# Swapping side chains on a nanobody against a DUF4926 protein

The target is a DUF4926 domain-containing protein from Chloroflexota: MINEDEVFYQVSFVVVGSPHPGAIMSVDKRPAVGEIVRFGGENFEVLEVQELTPVTGNFGFLHVTCRRAEPS

The starting design is a 120-residue nanobody: QVQLQESGGGLVQAGGSLRLSCAASGSLSNVILSGWYRQAPGKQRELVAAIFIGDVTGYANSVKGRFTISRDNAANTVYLQMNSLKPEDTAVYYCNVVEYRGYYKLYDYWGQGTQVTVSS

Computed backbone of the complex, before any changes:
Amino acid sequence: MINEDEVFYQVSFVVVGSPHPGAIMSVDKRPAVGEIVRFGGENFEVLEVQELTPVTGNFGFLHVTCRRAEPS
Amino acid sequence: QVQLQESGGGLVQAGGSLRLSCAASGSLSNVILSGWYRQAPGKQRELVAAIFIGDVTGYANSVKGRFTISRDNAANTVYLQMNSLKPEDTAVYYCNVVEYRGYYKLYDYWGQGTQVTVSS
Repeated sequence: MINEDEVFYQVSFVVVGSPHPGAIMSVDKRPAVGEIVRFGGENFEVLEVQELTPVTGNFGFLHVTCRRAEPS
Repeated sequence: QVQLQESGGGLVQAGGSLRLSCAASGSLSNVILSGWYRQAPGKQRELVAAIFIGDVTGYANSVKGRFTISRDNAANTVYLQMNSLKPEDTAVYYCNVVEYRGYYKLYDYWGQGTQVTVSS
């Protein structure tokens, strides 16, 4: 259920140094550098967040670079 | 080098319609987002509409329900259908295309702008 008052981000996640397909996801919080995000059953660390558009009304579009988070 | 050319602007009476087009001259392969911005005299450029990979769209509140963004990937062209135009829609409208190449490099392309004037 989507909260109509929240800002929703459409995000393209791209994995560094990997043929991993990444992900395209809707999220309700802007990813932060260093945050752990999960998709495809794996964890990834956010390295860079690029705004493709400014936040407008209740939406934004982002491109996020990330790397696999290692267990150690 | 990619160049974007807007067309379809002009003078229209309030309540009227215009359809803007933005054609790319050159190769675009991995377009992640296309958008329309506008800038009225004395104001900052603002996003009007965007279409994201997967055909997800977003609109400024001031145009929602009146404007529709779409694209034709085969023609490397993005459109803005503008209906129920108001004098406050008067601005120069700019096309923006964002492409990624390689793993992470984003390339930002802008058109030169097309004037839309809505008379009362």

Residues are numbered sequentially along each chain, not by an antibody scheme. All structures and binding outcomes here are computed, so experiments might show something different.

The nanobody sits against the target's strands and adjoining loops. In CDR1, Ile32 meets target Leu52 and His63, while Leu33 meets target Leu52, Thr53 and Phe61. In CDR2, Phe52 covers target Gln10, Val11, Ser12, Leu52 and Phe61. Framework residues Tyr37 and Leu47 rest along the target stretch from Thr53 to Phe59, and CDR3 reaches the target through Tyr104 and Leu106.

1. With phenylalanine in place of binder Tyr59, predicted affinity holds steady. This CDR2 tyrosine only grazes target Thr56 and Phe59, and the new ring grazes just the latter. The hydroxyl appears to matter little, and the starting design stays.

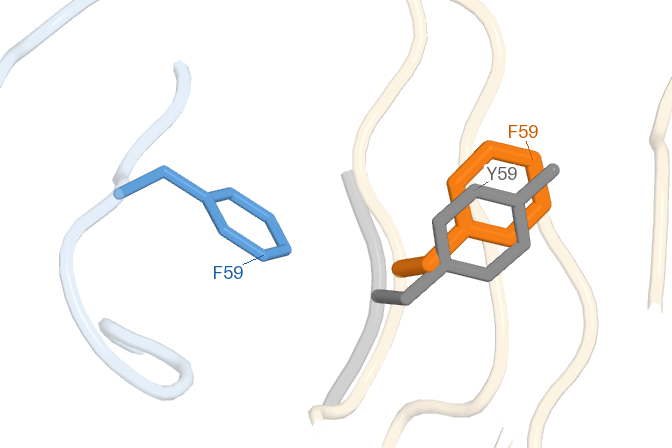
Phenylalanine (orange) in place of binder Tyr59 (gray), beside target Phe59 (blue). Here and below, any dashes link polar atoms that lie close in one sampled model; the text follows the consensus of the predictions, so the two can differ.

2. One would expect the variant with glutamine in place of binder Tyr104 to bind about as tightly as the starting design. The tyrosine lies against target Val14, Val16 and Thr65 and hydrogen-bonds to the backbone of target Gly17. Glutamine keeps only Thr65, but binder Tyr103 picks up target Val16, which may compensate. The swap is not kept.

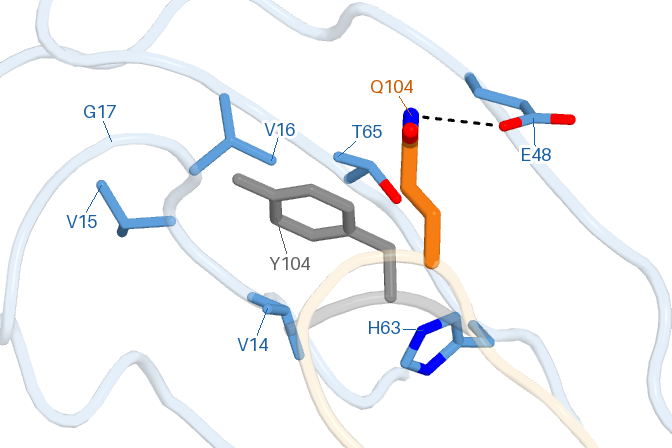
Glutamine in place of binder Tyr104, with target Val14, Val16, Gly17 and Thr65 among the residues shown.

3. Given valine in place of Tyr103, the binder is predicted to bind about as strongly as before. This CDR3 tyrosine only brushes target Val14, Val15 and Ser18, so little seems lost when valine makes no lasting contact. Tyr103 stays.

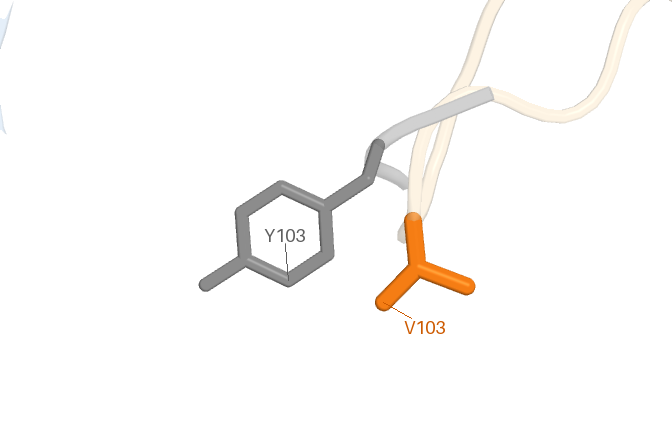
Valine in place of binder Tyr103, with the old binder laid onto the new pose.

4. With valine in place of Tyr59, the binder likely ranks alongside the starting design in predicted affinity. Valine skims target Phe59, and binder Tyr103 gains contact with target Val16. Position 59 apparently needs no aromatic ring, but the swap offers no advantage and is dropped.

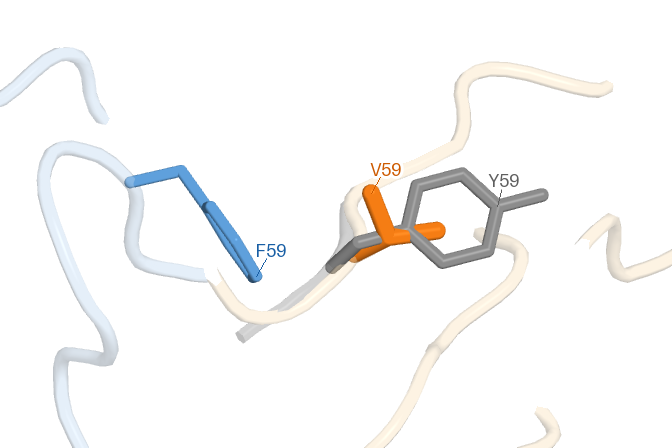
Valine in place of binder Tyr59, beside target Phe59.

5. With histidine in place of Leu33, the binder is predicted to bind far less avidly. Leucine nestles against target Leu52, Thr53 and Phe61, whereas the variant cannot be placed reliably on the target. A polar ring plausibly suits this largely greasy patch poorly. Leu33 stays.

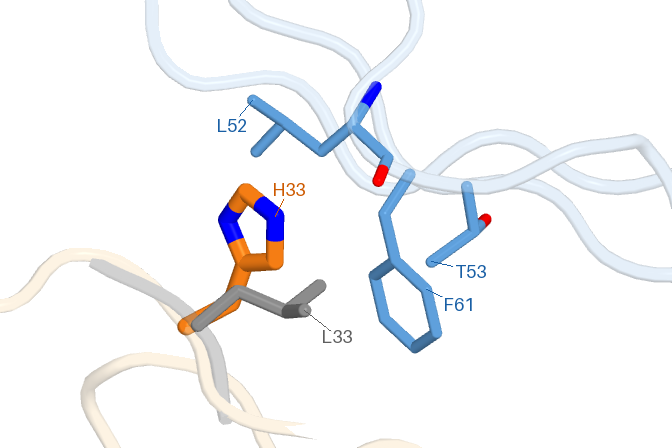
Histidine in place of binder Leu33, laid onto the earlier pose beside target Leu52, Thr53 and Phe61.

6. With leucine in place of binder Tyr100, the modelled association improves. The tyrosine has no stable partner, while leucine rests against target His63. Elsewhere, binder Phe52 gains target Ile24, and binder Tyr103 gains target Val14 and Val16. Binder Tyr104 gives up target Val16 and Thr65, and binder Leu106 leaves target His63. The gain may come from the compact nonpolar side chain, the rearranged CDR3 contacts, or both. This becomes the best design so far.

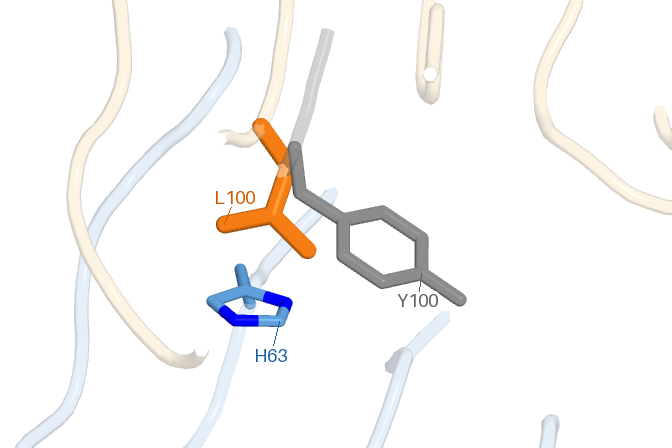
Leucine in place of binder Tyr100, beside target His63.

7. With threonine in place of binder Ile32 and phenylalanine in place of binder Leu33, predicted affinity falls sharply. Both original side chains lean on target Leu52 and its neighbors, and the variant finds no convincing pose. Threonine sheds nonpolar surface and phenylalanine adds bulk, so either could spoil the fit. Neither is kept.

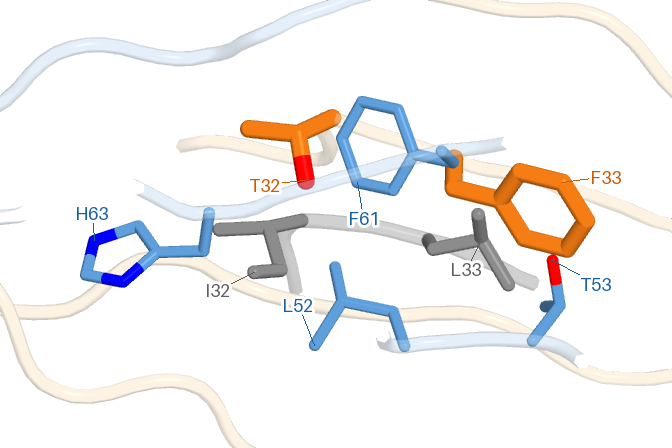
Threonine and phenylalanine in place of binder Ile32 and Leu33, with target Leu52, Thr53, Phe61 and His63.

8. One would expect the variant with arginine in place of binder Gly58 and lysine in place of binder Leu100 to bind far more weakly than the best design so far. Arginine presses on target Phe61, which glycine only grazes. Lysine trades target His63 for target Phe8 and a salt bridge with target Glu6. The pose shifts: binder Leu33 and Leu47 lose target Thr53, and Leu47 also exchanges target Thr56 for Phe61. A new salt bridge does not guarantee a better interface, and both swaps are dropped.

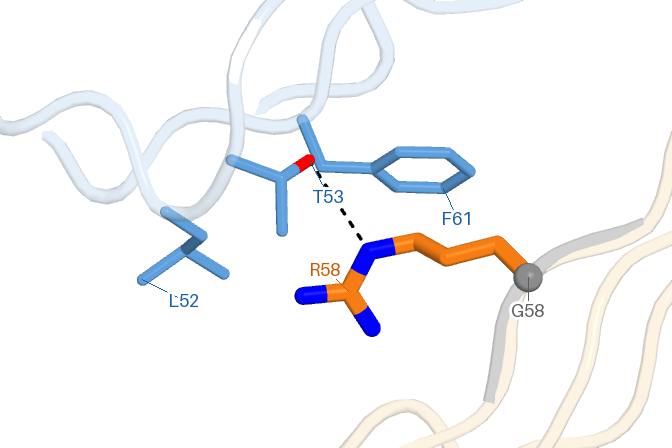
Arginine in place of binder Gly58, with the old binder laid onto the new pose near target Leu52, Thr53 and Phe61.

9. Given histidine in place of Gly58, the binder is predicted to bind less strongly. Histidine makes fuller contact than glycine with target Phe59 and Phe61, but binder Leu47 loses target Thr53, Thr56 and Phe59. The added side chain seems to displace useful framework packing, and Gly58 stays.

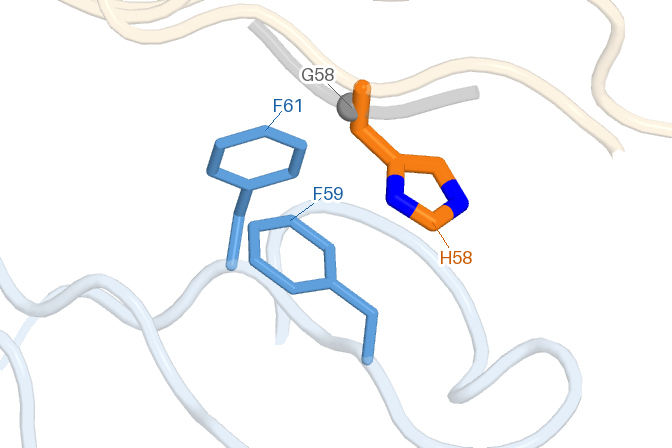
Histidine in place of binder Gly58, beside target Phe59 and Phe61.

10. With histidine in place of Phe52 and methionine in place of Gly58, the binder likely ranks below the best design so far in predicted affinity. The smaller, more polar ring loses target Val11 and Leu52. Methionine reaches target Thr56, Phe59 and Phe61, while binder Leu47 loses target Phe59. This round cannot separate the two effects, and neither swap is kept.

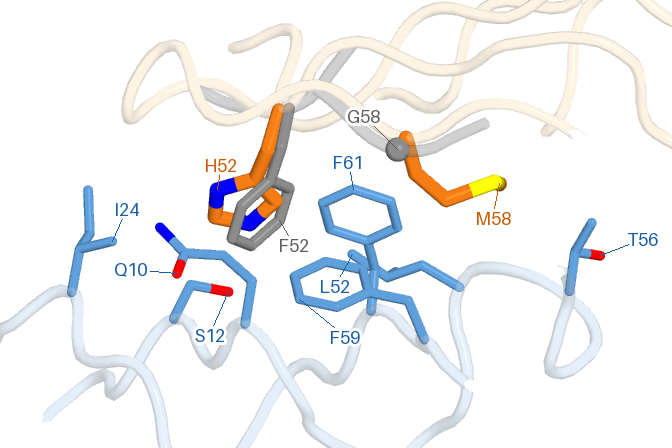
Histidine and methionine in place of binder Phe52 and Gly58, with target residues including Gln10, Leu52, Phe59 and Phe61.

11. With only methionine in place of Gly58, the binder is predicted to bind less avidly. Methionine again covers target Thr56, Phe59 and Phe61, but binder Leu47 loses the first two and binder Ala50 loses the third. Each replacement for Gly58 has come with lost Leu47 contacts, suggesting that glycine leaves room for the framework to settle. Glycine stays.

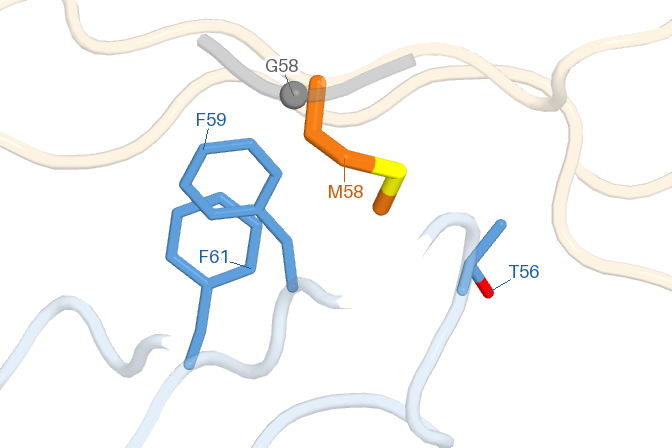
Methionine in place of binder Gly58, beside target Thr56, Phe59 and Phe61.

12. With isoleucine in place of binder Val56, the computed association improves. Isoleucine is one carbon larger, but both side chains lie against target Gln10, so the contacts do not explain the gain. The swap is carried forward with Leu100.

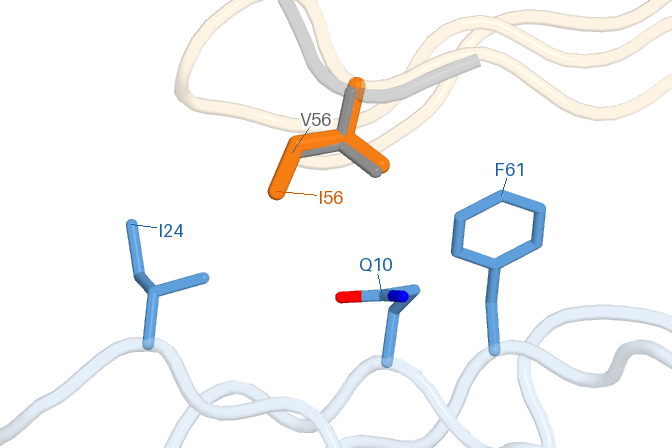
Isoleucine in place of binder Val56, with target Gln10, Ile24 and Phe61.

13. With glycine in place of binder Ile56, predicted affinity is about unchanged. Glycine gives up the packing against target Gln10 and merely brushes it and target Phe61. This argues against size alone as the reason for the previous round's gain. Ile56 stays.

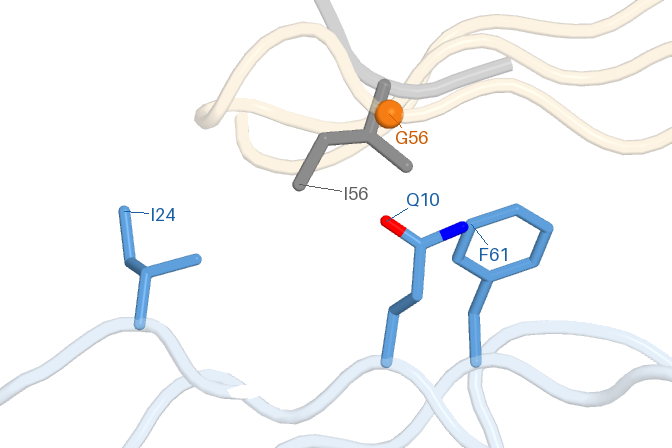
Glycine in place of binder Ile56, with target Gln10, Ile24 and Phe61.

14. One would expect the variant with isoleucine in place of binder Val98 and lysine in place of binder Asp108 to bind more tightly than the best design so far. Isoleucine settles against target Leu52, which valine hardly reaches. Aspartate has no lasting contact, whereas lysine just touches target Glu51, where a positive charge could help. Either swap may be responsible, and both are carried forward.

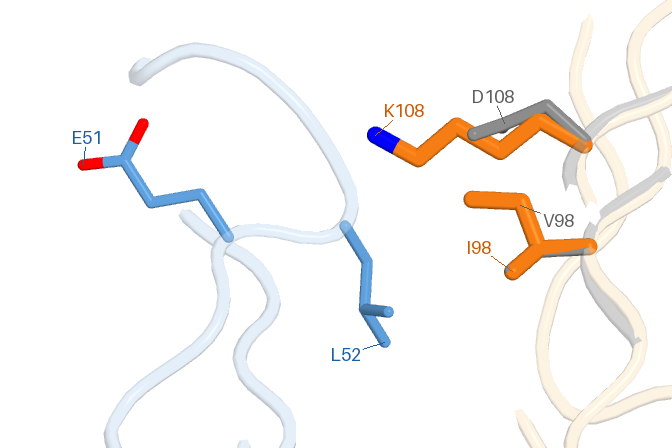
Isoleucine and lysine in place of binder Val98 and Asp108, with target Glu51 and Leu52.

15. Given leucine in place of Phe52 and asparagine in place of Tyr103, the binder is predicted to bind less strongly. Leucine keeps target Gln10 and Phe61 but loses Val11, Ser12, Ile24 and Leu52. Binder Tyr103 by now covers target Val14, Val15 and Val16, hydrogen-bonds to the backbone of target Gly17, and bonds through its own backbone to target His63. Asparagine only skims Val14 and Val16. Binder Tyr104 also loses its backbone hydrogen bond to target Gln50. New contacts from binder Ile56 and Leu106 apparently fall short of compensating, and both swaps are dropped.

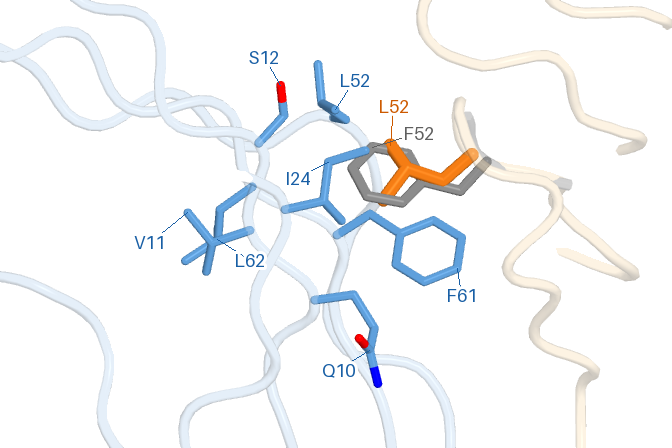
Leucine in place of binder Phe52, with target residues including Gln10, Val11, Ser12, Ile24, Leu52 and Phe61.

16. With proline in place of binder Gly102 and asparagine in place of binder Tyr103, the modelled association seems to hold. Position 102 has no lasting contact either way, and asparagine loses those of the tyrosine. Binder Tyr104 gives up its bond to target Gln50 and takes over target Val14, Val16 and the Gly17 hydrogen bond, which may compensate. This hints that losing Phe52 matters in round 15, though the proline clouds the comparison. Neither swap is kept.

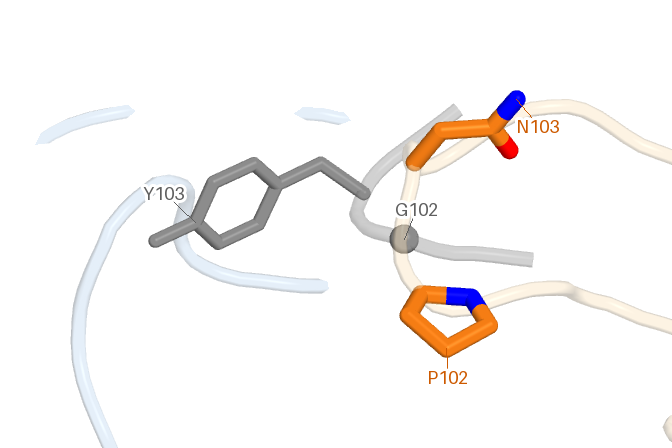
Proline and asparagine in place of binder Gly102 and Tyr103, with the old binder laid onto the new pose.

The best design overall comes from round 14 and carries Ile56, Ile98, Leu100 and Lys108. It is predicted to bind far better than the starting design, with moderate confidence in the modelled interface.

Its sequence is: QVQLQESGGGLVQAGGSLRLSCAASGSLSNVILSGWYRQAPGKQRELVAAIFIGDITGYANSVKGRFTISRDNAANTVYLQMNSLKPEDTAVYYCNVIELRGYYKLYKYWGQGTQVTVSS

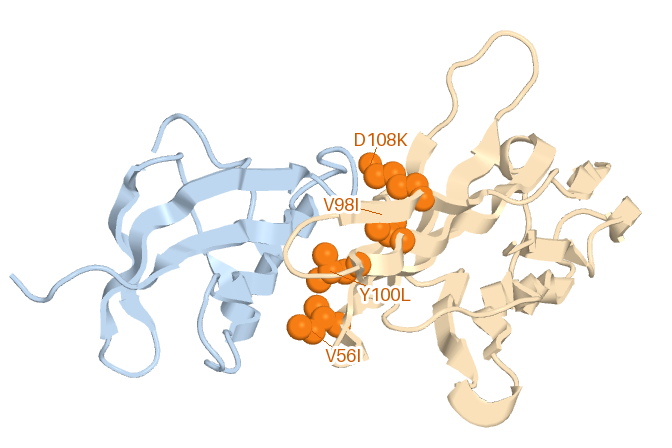
The final complex, with the target pale blue, the binder pale orange and the side chains that differ from the start as orange spheres.

Against this target, the predictions favor nonpolar side chains over target Leu52, Phe61 and His63. On the binder, that means aliphatic residues at 32, 33, 98 and 100 and a broad phenylalanine ring at 52, though the evidence for 32, 52 and 98 comes from paired swaps. They also favor a tyrosine at either 103 or 104 to cover the patch around target Val16, and glycine at 58, apparently so that binder Leu47 can keep its contacts. Binder Ile56 is preferred to valine for unclear reasons, Lys108 may help near target Glu51, and binder position 59 is tolerant. The predictions argue against histidine at 33, added bulk at 58, and new contacts that come at the expense of the CDR1 and framework packing.